# Nanobody variants against a Fido domain-containing protein

The target, a bacterial Fido domain-containing protein: MNHDYLTLADVIDMHRRLIDRFGGSHGIRDMGALESAVLRPQTGYYEALVAEAAALMESLAMNRPFVDGNKRIAFFAADTFLRVNGQWIDCDNAEAYRDFMAMFDQGTFDFLHLERWLRTHVRPLG

The starting nanobody (both chains are numbered sequentially): EVQLLESGGGEVQPGGSLRLSCAASGFTISTNTVSWYRQAPGKQREWVSTILPNGDTYYAESVKGRFTISRDNAKNTLYLQMSSLRAEDTAVYYCAKLKEVRRRKRRGDGLTYWGQGTLVTVKP

The two are predicted to dock like this:
Amino acid sequence: MNHDYLTLADVIDMHRRLIDRFGGSHGIRDMGALESAVLRPQTGYYEALVAEAAALMESLAMNRPFVDGNKRIAFFAADTFLRVNGQWIDCDNAEAYRDFMAMFDQGTFDFLHLERWLRTHVRPLG
Amino acid sequence: EVQLLESGGGEVQPGGSLRLSCAASGFTISTNTVSWYRQAPGKQREWVSTILPNGDTYYAESVKGRFTISRDNAKNTLYLQMSSLRAEDTAVYYCAKLKEVRRRKRRGDGLTYWGQGTLVTVKP
Repeated sequence: MNHDYLTLADVIDMHRRLIDRFGGSHGIRDMGALESAVLRPQTGYYEALVAEAAALMESLAMNRPFVDGNKRIAFFAADTFLRVNGQWIDCDNAEAYRDFMAMFDQGTFDFLHLERWLRTHVRPLG
Repeated sequence: EVQLLESGGGEVQPGGSLRLSCAASGFTISTNTVSWYRQAPGKQREWVSTILPNGDTYYAESVKGRFTISRDNAKNTLYLQMSSLRAEDTAVYYCAKLKEVRRRKRRGDGLTYWGQGTLVTVKP
């Protein structure tokens, strides 16, 4: 039972590329918040790959480690983490955006609801 | 075994300068993400600065422009050059290494390694 994890450098590089492509301000607002988010999946506390992805997603979005693009990096990093482990989020960007915004509006953007959401959308690659 | 030993703390007047060092053993500083944190009395530990393996540096807003993180790969040592020091910079300063793995084999991994800290006091 070995999962491949993203490093801090991986996530910073991904975020830089996302800002370059989609706009916004570059920069890290709180490196400690970013470190916590990236390390959370690696603690061994979570039982399943989907739970690790949910933890990563929640922490990146809610800890707001970057100046801009925290929601976007949360989705992209979780999807990339799943892909390096043979899975992916089978959800188009518009649907994902609507679902995430609904969770924020309702106060349900948290680990439990994200894990449930991922379980309905995560598929094996291939 | 990862070990981090901070030094260079002391008392300094406002506006003064001080250079902190962190001697590392058990890992190579240049290929790891390493950071400085600080903890003022009665406050939570807060992030100060980070240097990535590729040499990119990052700073908390409160120290940007006044502090410089650097490393000496030959000595396997991390540095924090502090200038324009203020009373609010008074804290115990910690060197930190992220415990990052590409492939986890056991639960309990993913913690941060900390040094013992070095005290910086900026006189009132």

Every structure and binding outcome here is predicted by computation, and none has been measured.

## The CDR3 loop and a CDR1 hydrogen bond

Trial 1. With the starting nanobody as the reference, what does E100L do in its CDR3?

Prediction: It ranks worse and is not kept. E100 rests against target T7 and hydrogen-bonds to the backbone of target L8, whereas the variant has no reliable pose. Leucine's side chain cannot form hydrogen bonds, which may explain the cost.

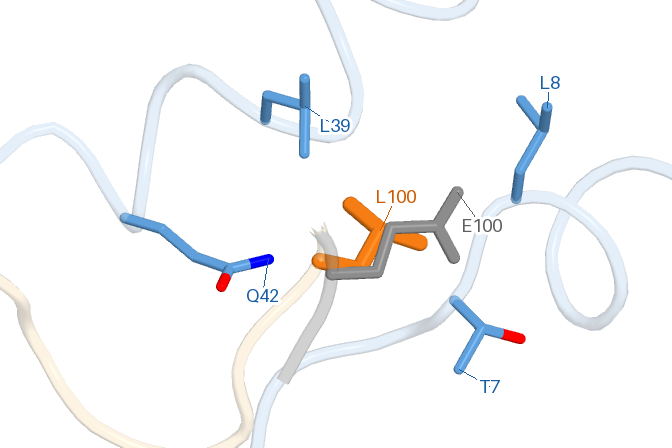
E100L beside target T7, L8, L39 and Q42, with the old side chain gray, the new one orange and target residues blue. Dashes in these pictures mark polar contacts in a single prediction; the text follows the consensus of the predictions, so the two can differ.

Trial 2. What if two CDR3 arginines change together, as R103Y and R107L?

Prediction: The pair is predicted to be harmful, so the reference stays. R103 lies against target N2, and R107 grazes target T43, G44 and E47. The variant, short of two positive charges, cannot be placed with confidence, and neither change can be blamed alone.

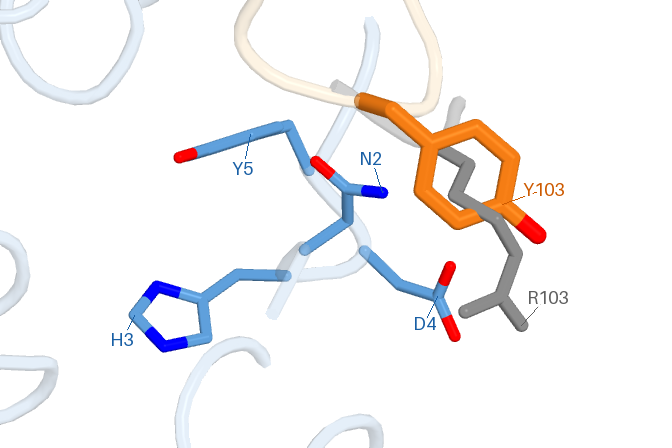
R103Y with target N2, H3, D4 and Y5.

Trial 3. How does R102Y fare in the same loop?

Prediction: It ranks worse and is set aside. R102 pairs backbone to backbone with target Y5, touches target T7 and forms a salt bridge with target D10. The new pose is uncertain, but neutral tyrosine could not supply that salt bridge.

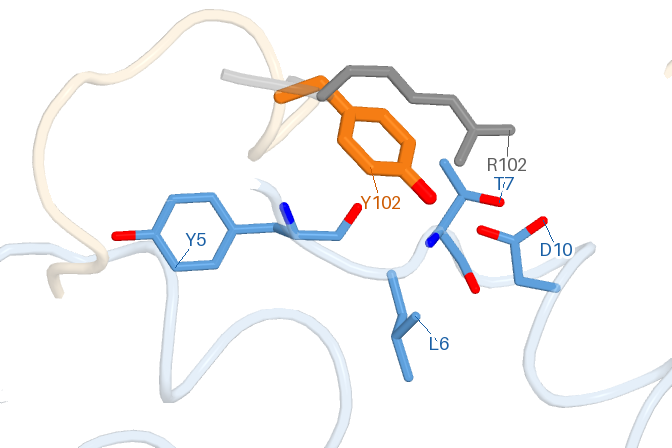
R102Y laid onto the reference pose, with target Y5, L6, T7 and D10.

Trial 4. What comes of combining L98F with E100L in CDR3?

Prediction: This variant ranks far worse and is dropped. In the reference, L98 nestles against target L8, E35 and L39, while E100 holds target T7 and L8. No dependable pose shows what replaces these contacts. The fall exceeds that of E100L alone, suggesting that the larger ring adds a cost in this pairing.

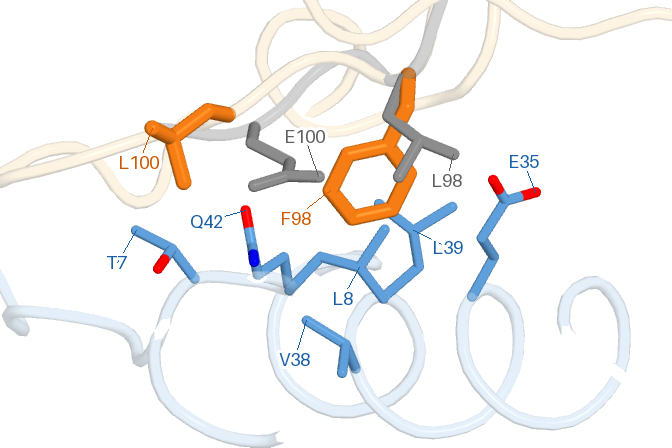
L98F and E100L among target T7, L8, E35, V38, L39 and Q42.

Trial 5. What does a large aromatic do at the interface's edge, in R107W?

Prediction: It is predicted to weaken binding and is not kept. R107 only brushes target T43, G44 and E47, and tryptophan's placement is unresolved. Such light contacts do not explain the result, though lost charge or added bulk could matter.

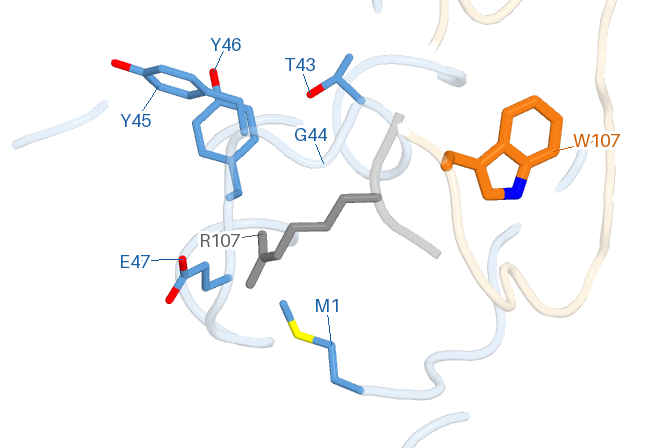
R107W with target M1 and the stretch from T43 to E47.

Trial 6. And what about tryptophan earlier in the loop, as R102W?

Prediction: It ranks worse, leaving the reference in place. Arginine's contacts with target Y5, T7 and D10 give way to an uncertain pose. As with tyrosine, aromatic surface seems a poor substitute for a charge facing aspartate.

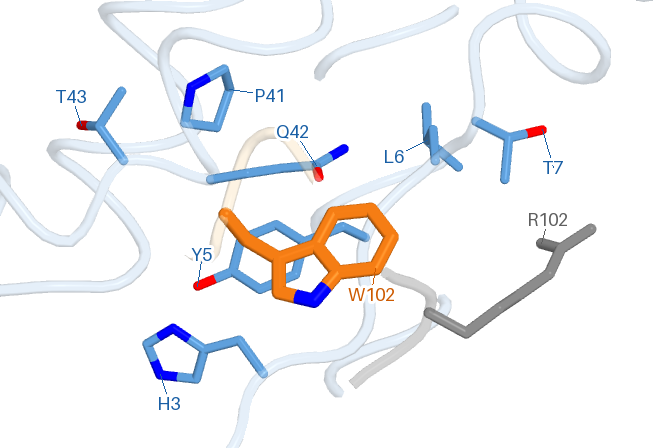
R102W laid onto the reference pose, with target residues including Y5, T7 and Q42.

Trial 7. What happens with S35Q in CDR1 plus R104L in CDR3?

Prediction: The combination is predicted to be very harmful and is discarded. Binder S35 hydrogen-bonds to target E35, and binder R104 leans on target Y5. Longer glutamine may crowd the first site, or leucine may lack the reach for the second. The variant has no trustworthy pose, and the two effects cannot be separated.

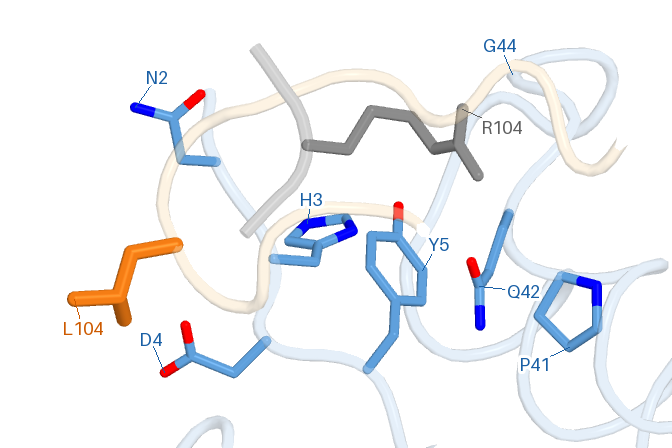
R104L laid onto the reference pose, with target residues including Y5, Q42 and G44.

Trial 8. How does a small, branched side chain compare, in E100V?

Prediction: It ranks worse than the reference, which stays. Valine's position is unclear, but like leucine it cannot reproduce glutamate's hydrogen bond to the backbone of target L8. The two results suggest that this site prefers a polar group.

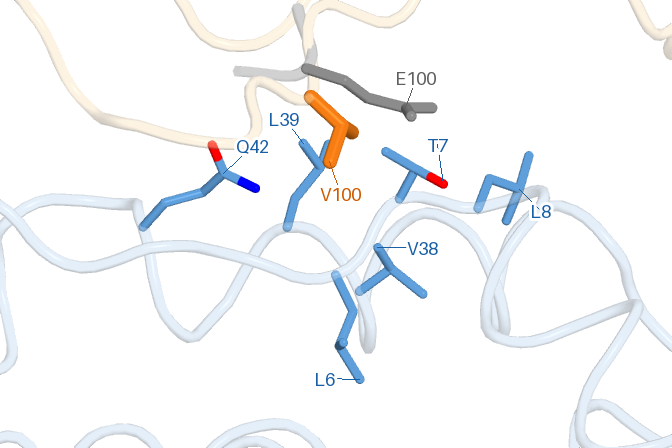
E100V with target L6, T7, L8, V38, L39 and Q42.

Trial 9. What does L98F do by itself?

Prediction: It is predicted to be harmless, ranking about the same, and is not adopted. Phenylalanine meets target L8, E35 and L39 just as leucine does. Binder E100 gains packing against target L8, while binder V101 loses a backbone hydrogen bond to target Q42. A change tolerated alone can thus appear costly in company, as in trial 4.

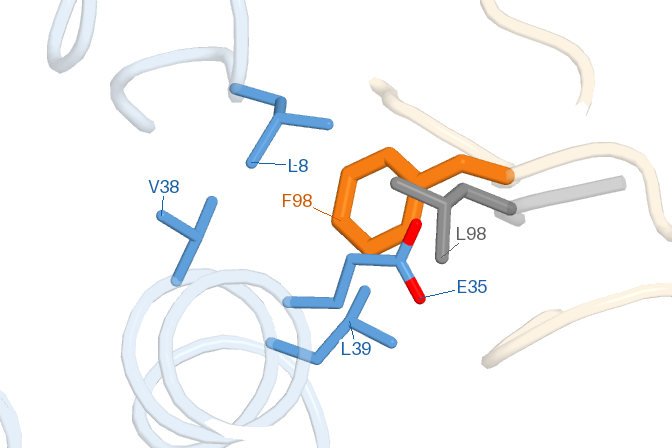
L98F with target L8, E35, V38 and L39.

Trial 10. What if R102A trims the arginine to a methyl group?

Prediction: Binding is predicted to weaken, so R102 stays. No firm pose emerges, and alanine offers neither arginine's length against target T7 nor its charge for target D10. Small and large replacements all rank worse, which points to the missing arginine more than to crowding.

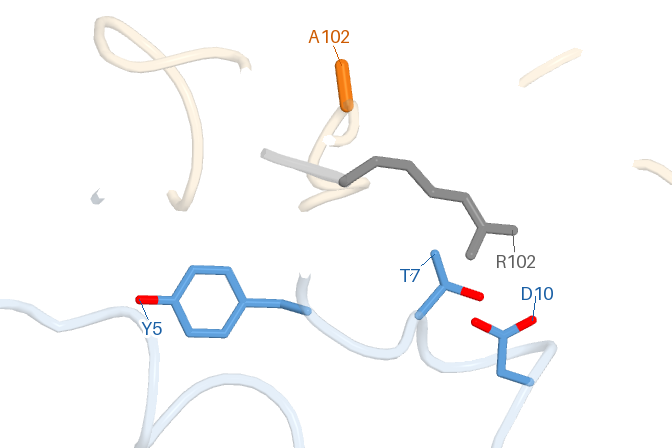
R102A with target Y5, T7 and D10.

## CDR2 and the flank of CDR3

Trial 11. How does the interface respond to L52H in CDR2?

Prediction: The variant ranks far worse and is dropped. L52 makes a hydrophobic contact with I12 on a target helix, while the histidine variant cannot be reliably placed. A polar, rigid ring probably suits that surface poorly.

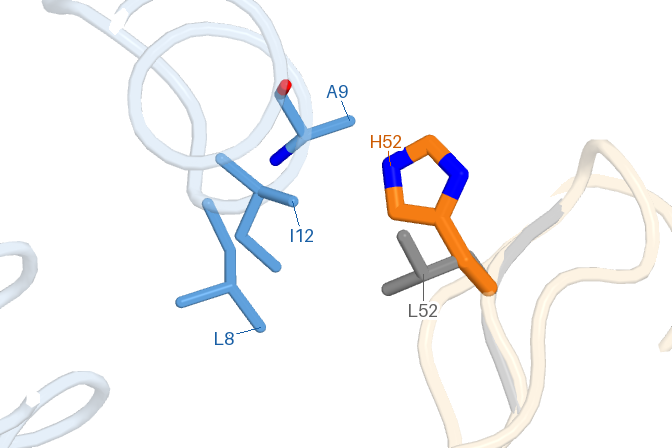
L52H laid onto the reference pose, with target L8, A9 and I12.

Trial 12. What is the effect of D109H, which removes a negative charge from CDR3?

Prediction: It ranks about level, and the reference is unchanged. Aspartate skims target T43 and Q42, and histidine skims only the former. Elsewhere, binder S35, W47 and R102 lose contacts with target E35, D30 and T7 respectively, apparently at little cost.

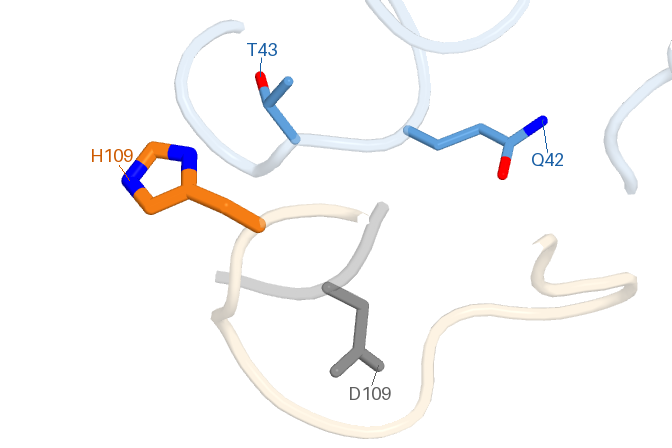
D109H with target Q42 and T43.

Trial 13. What about a nonpolar ring in CDR2, with L52F?

Prediction: It is predicted to weaken binding greatly, so L52 stays. Leucine's fit against target I12 again gives way to an unresolved pose. Since polar and nonpolar rings both fare badly, shape seems to matter here beyond hydrophobicity.

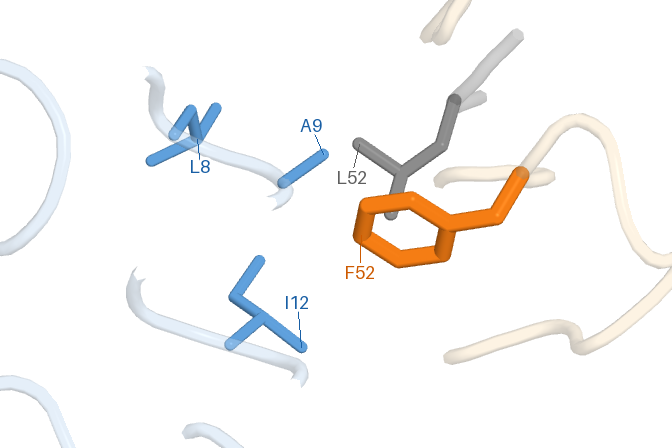
L52F with target L8, A9 and I12.

## The middle of CDR3 and CDR1

Trial 14. What follows from reversing a CDR3 charge with R103D?

Prediction: It ranks worse and is not kept. R103 touches target N2, and aspartate's contacts are uncertain. A negative charge may be unwelcome near target D4 and E47, though the contacts do not establish this.

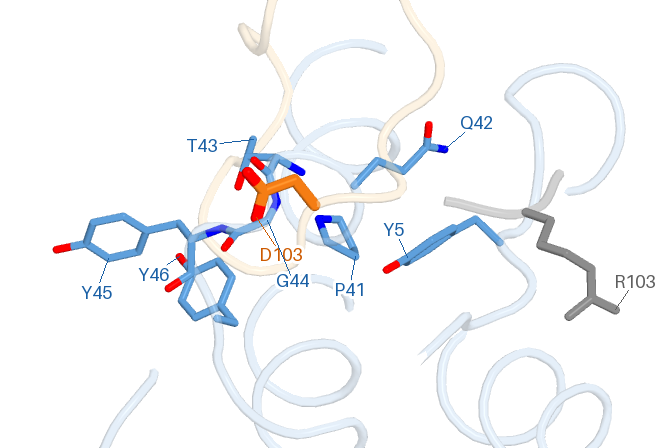
R103D laid onto the reference pose, with target Y5 and the stretch from P41 to Y46.

Trial 15. What if R103Y is paired with I29V in CDR1?

Prediction: The pair ranks far better and becomes the new reference. Binder position 29 has no steady target contact as either residue. Where R103 touches target N2, Y103 uses its backbone to hydrogen-bond to target Q42. Binder R104 gains a hydrogen bond to the backbone of target E47, and binder K105 gains backbone pairing with target Q42 and packing against target T43. In exchange, binder S35 loses its bond to target E35, and binder R102 lets go of target Y5 and T7.

CDR3 appears to shift its grip from the target's N-terminus toward the loop from Q42 to E47. The smaller valine might help indirectly, through the nanobody's own packing. Neither change is tested alone, however, and R103Y ranks worse alongside R107L, so the credit belongs to the pair.

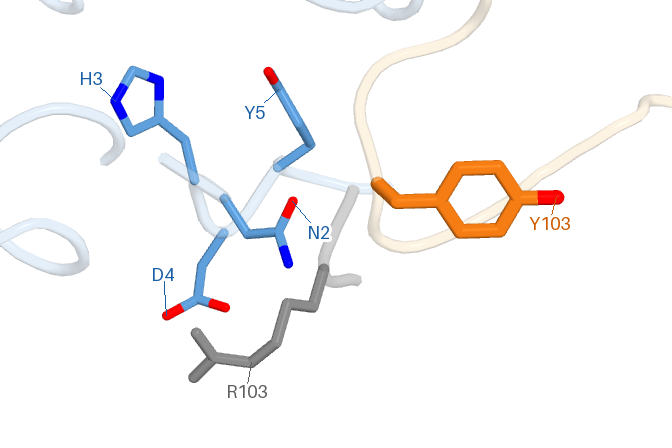
R103Y with target N2, H3, D4 and Y5.

Trial 16. On this reference, what does K105R do in CDR3?

Prediction: It is predicted to be helpful and is carried forward. K105 pairs with the backbones of target Q42 and G44 and rests on target T43. Arginine gives up the G44 bond, keeps the others and adds packing against Q42. Meanwhile binder R104 trades its bond to the target backbone at E47 for one at G44 and stops packing against Q42, and binder L98 loses touch with target L8. Arginine's broad, flat end may cover this loop better while preserving the charge.

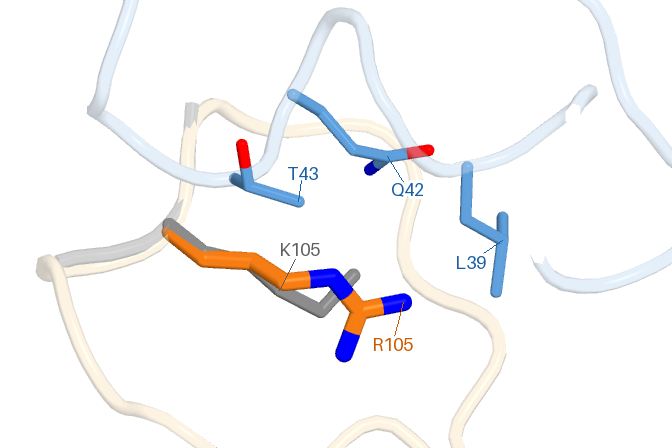
K105R with target L39, Q42 and T43.

## The whole interface

The best design carries I29V, R103Y and K105R, ranks far better than the start and has a confidently predicted interface.

Its sequence: EVQLLESGGGEVQPGGSLRLSCAASGFTVSTNTVSWYRQAPGKQREWVSTILPNGDTYYAESVKGRFTISRDNAKNTLYLQMSSLRAEDTAVYYCAKLKEVRYRRRRGDGLTYWGQGTLVTVKP

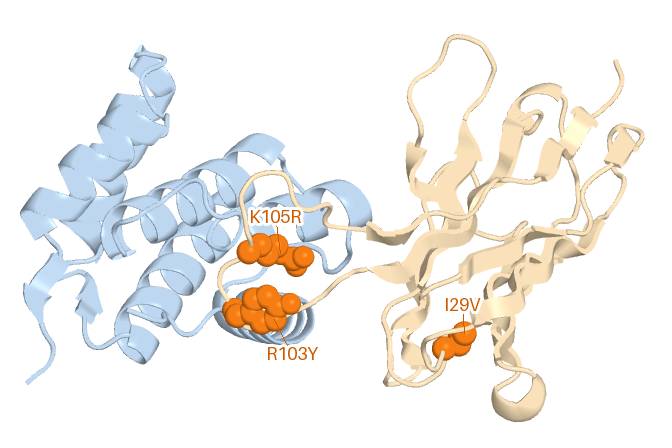
The final complex, with the target pale blue, the binder pale orange and side chains that differ from the start as orange spheres.

On the target's helices, the predictions favor close hydrophobic packing bordered by polar contacts. Binder W47, T50 and Y58 gather around target M31, and binder L98 and L111 cover target L39. Binder Y37 hydrogen-bonds to target E35, while binder D56 and Y58 hold target R16 by a salt bridge and a hydrogen bond. Of these positions only 98 is varied, and it accepts leucine or, as a lone change, phenylalanine.

Along the target's loop from Q42 to E47, they favor an arginine-rich CDR3 with its backbone available for hydrogen bonds. Binder V101, Y103 and R105 all bond to target Q42 through their backbones, R104 forms a salt bridge with target E47, and R107 lies against target G44 and Y45. Tyrosine at binder position 103 is favored together with valine at 29.

The changes to avoid, judged on the starting nanobody, are rings in place of L52, hydrophobic replacements for E100, aspartate at 103, tryptophan at 107, and S35Q combined with R104L. The predictions also favor keeping R102, although it is not among the main contacts of the final interface.